This site on phosphatidate cytidylyltransferase from Rhodobacterales poses a problem of mixed chemistry: a binder must cover a broad, greasy surface while accommodating the arginines and aspartates scattered across it.

The target sequence: MLALIAGRGRLPRAVAEAQPEPPLVCALDGHRPEGLTPDLTFRIERLGGLMETLRRRGISRICLCGGVDRPTIRPSAFDWRTLLLVPRIRRALTRGDDGALRSIIALFEERGFTVIAAHEAAPDLLPPAGAPTTVQPDARAEARLGDGVIAEMGRADLGQACVILGGGVIAREDDSGTDAMLRGLGPDARGGVLYKAPKPDQDRRADLPTIGPETASGAIRAGLRGIVIEAGGVIVLDRAEVIRRLDQAGLWLWVRKRTSE

The starting design, a helical minibinder of 78 residues: SVDMDELLEDFLDSLSDEEKEKNGDANGDIINELLRDYLKKFYESEEEIEEIQEEFAEYLVDFFNHDFPKLLKELMGN

Modelled complex:
Amino acid sequence: MLALIAGRGRLPRAVAEAQPEPPLVCALDGHRPEGLTPDLTFRIERLGGLMETLRRRGISRICLCGGVDRPTIRPSAFDWRTLLLVPRIRRALTRGDDGALRSIIALFEERGFTVIAAHEAAPDLLPPAGAPTTVQPDARAEARLGDGVIAEMGRADLGQACVILGGGVIAREDDSGTDAMLRGLGPDARGGVLYKAPKPDQDRRADLPTIGPETASGAIRAGLRGIVIEAGGVIVLDRAEVIRRLDQAGLWLWVRKRTSE
Amino acid sequence: SVDMDELLEDFLDSLSDEEKEKNGDANGDIINELLRDYLKKFYESEEEIEEIQEEFAEYLVDFFNHDFPKLLKELMGN
Repeated sequence: MLALIAGRGRLPRAVAEAQPEPPLVCALDGHRPEGLTPDLTFRIERLGGLMETLRRRGISRICLCGGVDRPTIRPSAFDWRTLLLVPRIRRALTRGDDGALRSIIALFEERGFTVIAAHEAAPDLLPPAGAPTTVQPDARAEARLGDGVIAEMGRADLGQACVILGGGVIAREDDSGTDAMLRGLGPDARGGVLYKAPKPDQDRRADLPTIGPETASGAIRAGLRGIVIEAGGVIVLDRAEVIRRLDQAGLWLWVRKRTSE
Repeated sequence: SVDMDELLEDFLDSLSDEEKEKNGDANGDIINELLRDYLKKFYESEEEIEEIQEEFAEYLVDFFNHDFPKLLKELMGN
């Protein structure tokens, strides 16, 4: 049995539906995964208590996914098991993004858990390499430029998506996300290409970049001609709906094999 | 002033592994009582002890309100 530690959005349901048996849905307090009824809720300041509850139930496999908002902390809700985690997490935070993520995963693993990424628990979220839309992609040069741009953005921890037109980058994702970037595009973006991929050194057990129907609609509204994503590196939510929207508007999706991996 | 990172580590180190496990389900009131007992080893003023306890509570609230959620967002996604 899998424990699903769930935040907001559609990804937790996609993972739950992919399981051979229903997972234990553990929702972060104040966060509702779309289309799921939580089996229990927990507070961030009691994460240590949650881990012990899972261990007592004989659960060793966990998946963490979904959006996380700023919590409201109750001082009386602290538990000792969570307090014991604080020095480890503090040290992790001083080591930079990759070191911090690996340290938090190791914290779960040291307590007997196997951390399973959303795309490992739900492999169908990663589309096969190819071009599933009717219109075929024509963006080799844009894709190569995007490779370099994402590597630079990843080093700066800025985002995982950009828009390319011809030989130039006309937009880069920031903390507001891919959909906000697309909404900010003007008429000068017409005919551009959305490129989204994980940073080159990203630990694949963590959050992969994601597109969905809203991404398709944003690309259409901006007058883009297509979307490039890395095969095996970008989650596609509601893939059939994404493809239908792109086909209806004459855009393409290219699920591109890695080069030089 | 008191370094809260050092206080936390020293406080946790003052308890044996057996004591840490025994108190694993302790709530915030019990934790604060244990901290008070620890601080009495080094401070004689009740006012000073209470000020440190208050600062420690603020430190924990700040950690769980700002620092830890950032890391959790990276693991879980936006």

All structures and outcomes here are computed, not measured. Each candidate mutates the template, meaning the best binder so far, and is compared with it. Mutations carry forward only when a candidate becomes the template.

## Leu8→Gln + Leu60→Ala

Binder Leu8, in the first helix, rests against target Leu83, Val86 and Pro87, while Leu60, in the fourth, meets target Phe78 and Leu83. With both replaced, predicted affinity falls sharply. No reliable bound arrangement emerges. A polar glutamine and a short alanine probably cover this hydrophobic patch poorly, though their effects cannot be separated.

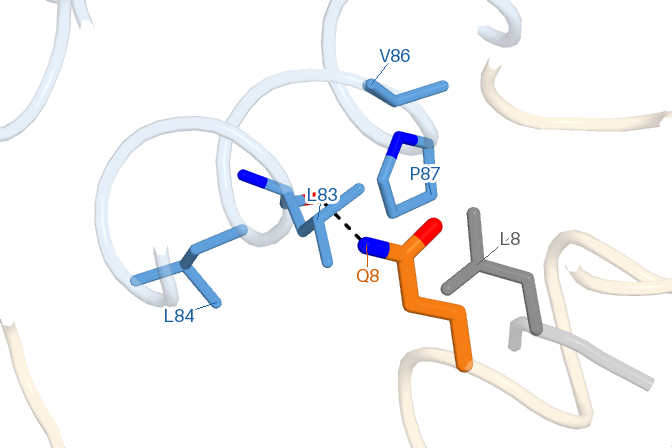
Leu8→Gln beside target Leu83, Leu84, Val86 and Pro87, with the old side chain gray, the new one orange and target residues blue. In every panel, a dashed line is a polar contact in that particular model; some don't hold up in repeat predictions, and the text doesn't count them.

## Asp5→Glu + Asp67→Arg

Both binder aspartates form salt bridges with target Arg90, and Asp67 also touches target Leu93. Predicted affinity is essentially unchanged. Glu5 preserves its bridge, whereas Arg67 only grazes Leu93, suggesting that the bridge from position 67 is dispensable.

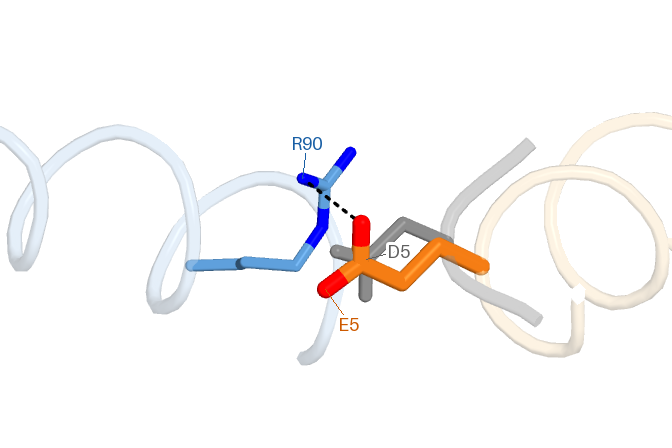
Asp5→Glu beside target Arg90.

## Glu74→Lys + Leu75→Met

Near the binder's C-terminus, Glu74 faces the like charges of target Asp97 and Asp157, and Leu75 contacts target Leu64, Leu101 and Ile105. The pair is computed to be neutral. Lys74 bridges to both aspartates, and Met75 trades target Ile105 for Ile104. The contacts do not explain why better charge pairing brings no gain.

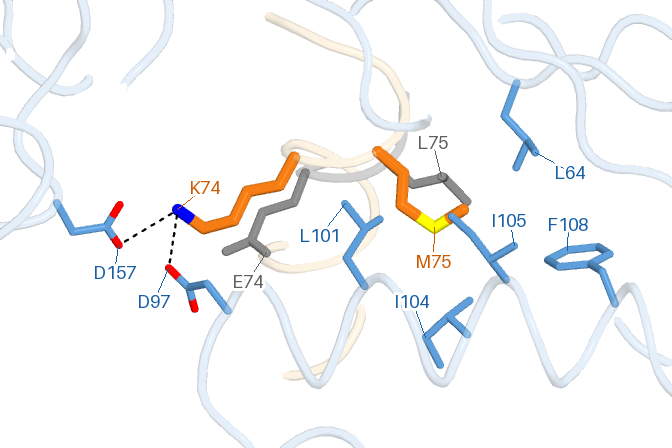
Glu74→Lys + Leu75→Met among target Leu64, Asp97, Leu101, Ile104, Ile105 and Asp157.

## Phe63→Tyr + Phe64→Trp

In the binder's fourth helix, Phe63 lies against target Val86, Ile89 and Arg90, and Phe64 nestles among target residues including Ile44, Ile73 and Phe78. Enlarging both rings is expected to hurt. Trp64 retains most contacts, but Tyr63 keeps only Arg90. Added bulk or polarity may suit this surface poorly, and either mutation could be responsible.

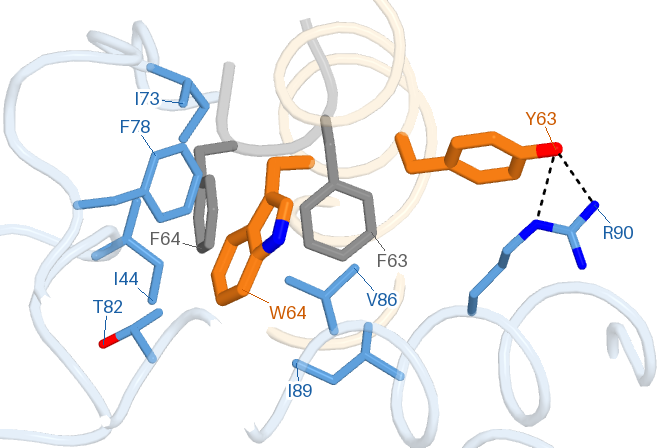
Phe63→Tyr + Phe64→Trp with target Ile44, Ile73, Phe78, Val86, Ile89 and Arg90.

## Asn65→Gly

Binder Asn65 hydrogen-bonds to target Arg70. Predicted affinity rises without its side chain, and this candidate becomes the template. Gly65 only brushes target Arg70, Pro71 and Ile73. Glycine usually destabilizes a helix, but leaving room for this target loop may outweigh both that cost and the lost bond.

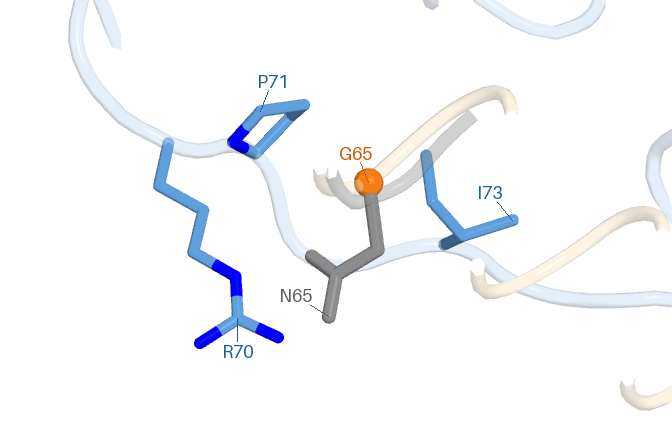
Asn65→Gly beside target Arg70, Pro71 and Ile73.

## Asp67→Arg + Glu74→Lys

In the template, Asp67 pairs with target Arg90, and Glu74 sits near target Asp157. Reversing both charges is computed to be favorable, so both mutations carry forward. Lys74 forms salt bridges with target Asp97 and Asp157, while Arg67 makes little contact. Turning repulsion into attraction is a plausible reason, but neither mutation is tested alone, and each appeared earlier in a neutral pair.

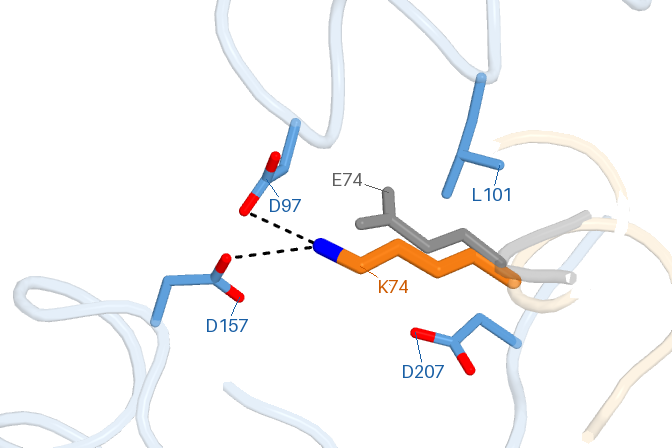
Glu74→Lys with target Asp97, Leu101, Asp157 and Asp207.

## Asp29→Phe

Asp29, in the binder's third helix, scarcely reaches target Ser76. The mutation leaves predicted affinity about level. Phe29 finds no lasting partner, so its ring presumably has nothing to bury against.

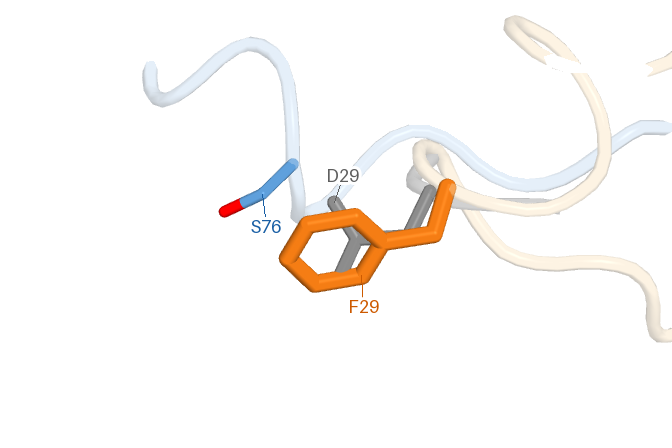
Asp29→Phe near target Ser76.

## Leu12→Phe

Binder Leu12 fits against target Trp80, Leu83, Leu84 and Pro87. With phenylalanine here, predicted affinity falls. The ring loses Pro87 while keeping the others, which suggests that branched leucine better matches the shape of this patch.

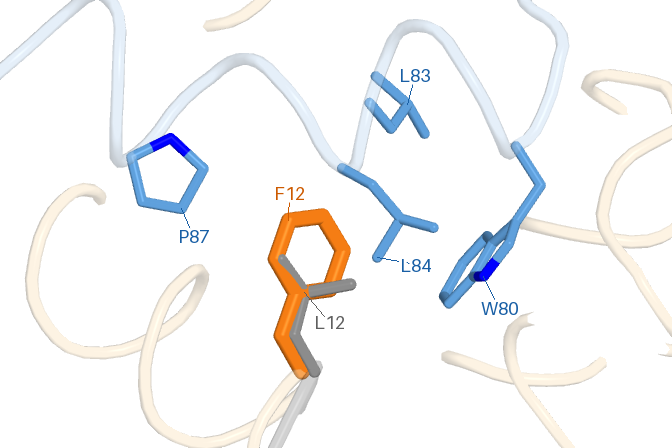
Leu12→Phe against target Trp80, Leu83, Leu84 and Pro87.

## Asp5→Gln + Gly65→Phe

Binder Asp5 bridges to target Arg90, and Gly65 skims the target loop around Pro71. This combination is computed to be strongly unfavorable. Gln5 offers a hydrogen bond in place of the salt bridge, and Phe65 presses on target Arg70 and Ile73. The lost charge, crowding at the loop, or both could account for the drop.

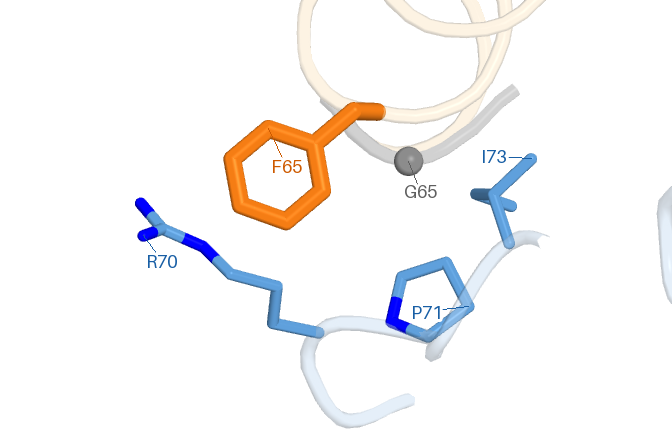
Gly65→Phe beside target Arg70, Pro71 and Ile73.

## Phe63→Leu

The template's Phe63 spans target Val86, Ile89, Arg90 and Leu93. Leucine is expected neither to help nor to hurt. It keeps only Val86, so the ring's wider reach appears unnecessary, at least while the position stays hydrophobic.

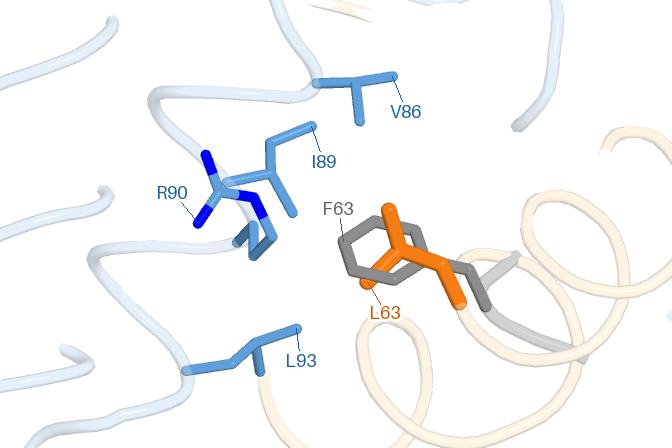
Phe63→Leu with target Val86, Ile89, Arg90 and Leu93.

## Leu75→Val

Binder Leu75 now touches target Leu64 and Ile105. Predicted affinity holds steady on shortening it. Val75 settles against target Leu64, Leu101 and Ile104. As with methionine earlier, the pocket seems to offer alternative contacts to different nonpolar shapes.

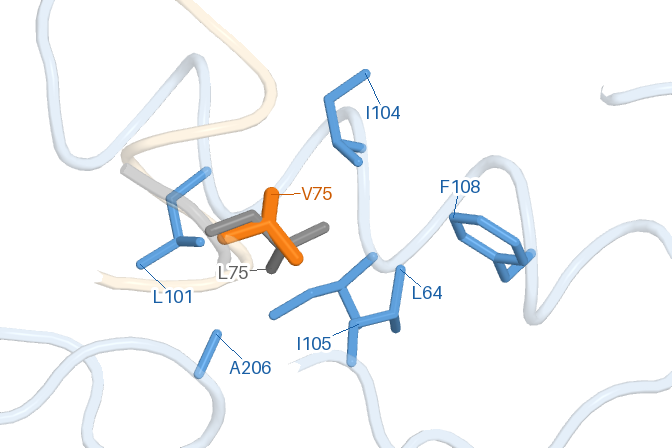
Leu75→Val among target Leu64, Leu101, Ile104 and Ile105.

## Asn27→Asp

From a binder loop, Asn27 makes glancing contact with target Ser76 and Phe78. Adding a negative charge is computed to make little difference. Asp27 stays just as peripheral, probably too loosely engaged for its charge to matter.

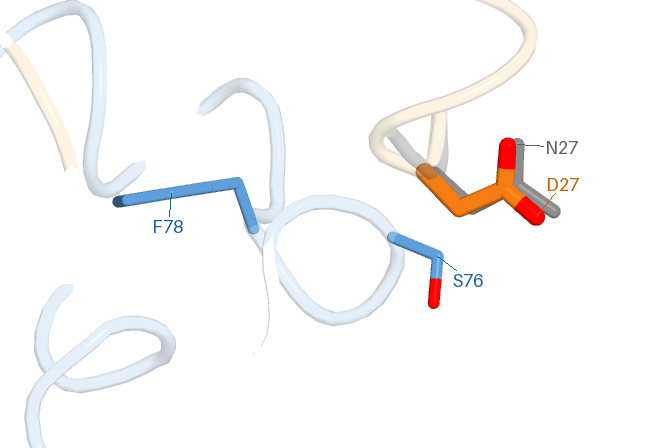
Asn27→Asp near target Ser76 and Phe78.

## Phe68→Tyr

Binder Phe68 sits among target Ile44, Leu47, Ile89 and Ile104. Predicted affinity falls steeply with the added hydroxyl. Tyr68 loses Leu47 and Ile104, likely because this hydrocarbon pocket offers neither room nor a hydrogen-bond partner for a polar tip.

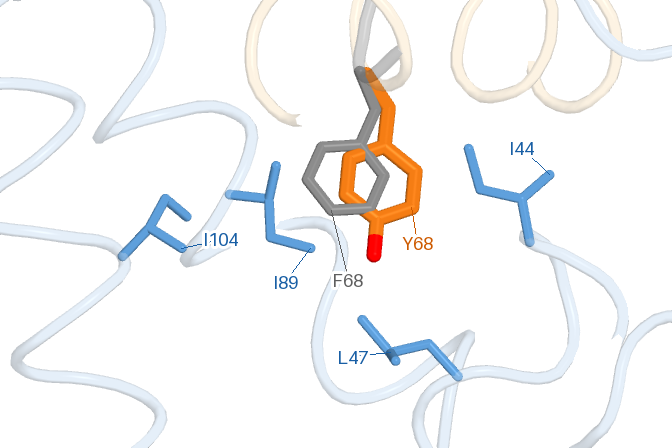
Phe68→Tyr among target Ile44, Leu47, Ile89 and Ile104.

## Phe11→Asn

Phe11, in the binder's first helix, leans on target Trp80. The mutation is expected to hurt. Asn11 hardly reaches the tryptophan, and nearby binder Leu8 loses some of its packing. A small amide apparently cannot replace the ring's broad nonpolar face.

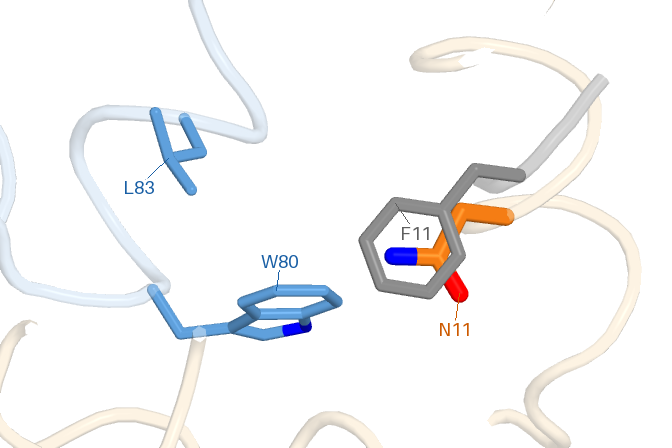
Phe11→Asn beside target Trp80 and Leu83.

## Arg67→Ile

Binder Arg67 has only faint contact with target Arg90 and Leu93. Isoleucine is computed to be unfavorable. Ile67 is equally detached, so direct contacts do not explain the result. The effect may be indirect, since the bridge from binder Glu9 to target Arg90 disappears.

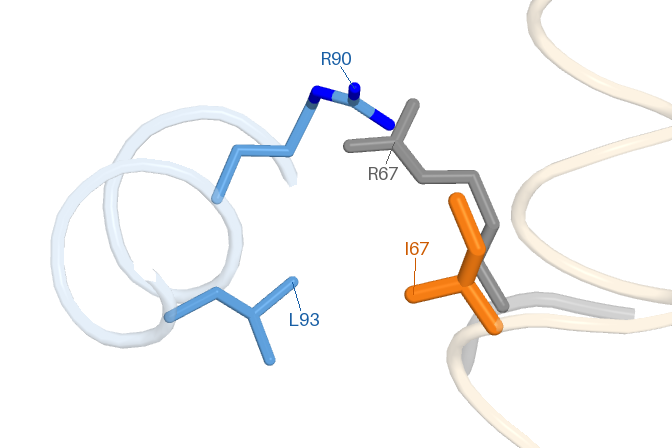
Arg67→Ile near target Arg90 and Leu93.

## Glu9→Asp

Binder Glu9 touches target Pro87 and pairs with target Arg90. With the shorter acid, predicted affinity rises, making this the new template. Asp9 gives up Pro87 but keeps the salt bridge, and binder Tyr59 gains a hydrogen bond to Arg90. Aspartate may hold that arginine in a better position for its other partners.

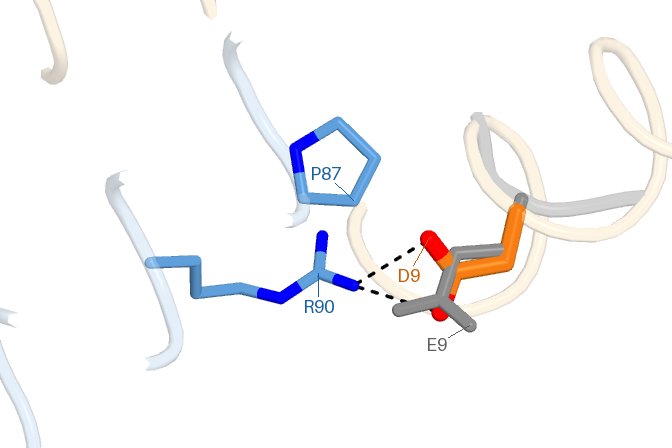
Glu9→Asp beside target Pro87 and Arg90.

## What the predictions favor

The best design carries Glu9→Asp + Asn65→Gly + Asp67→Arg + Glu74→Lys, and its predicted affinity is far above that of the start.

Its sequence: SVDMDELLDDFLDSLSDEEKEKNGDANGDIINELLRDYLKKFYESEEEIEEIQEEFAEYLVDFFGHRFPKLLKKLMGN

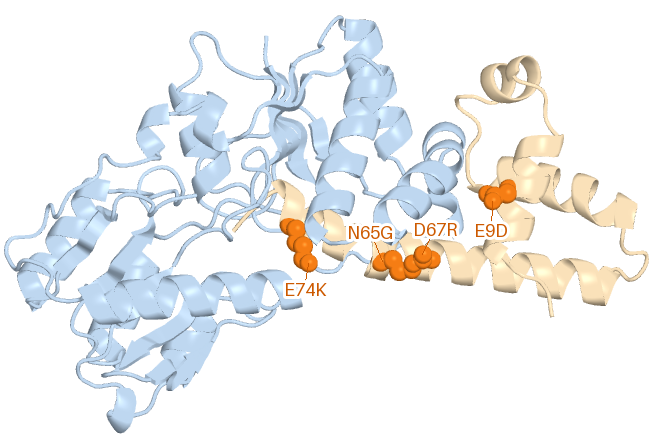
The final complex, with the target pale blue, the binder pale orange and side chains that differ from the start as orange spheres.

The predictions favor a closely fitted hydrophobic core: binder Phe68 in the aliphatic pocket, and Phe11 and Leu12 against target Trp80. Binder Leu8, Leu60 and Phe64 also look worth keeping, though they change only in pairs. Binder positions 63 and 75 accept smaller nonpolar residues, while 27 and 29 are indifferent to the mutations tried.

Around that core, the favored binder has aspartates at 5 and 9 facing target Arg90, lysine at 74 facing target Asp97 and Asp157, arginine at 67 and glycine at 65. The predictions argue against polar groups in the core, a ring at 12, isoleucine at 67 and, less certainly, bulk at 65.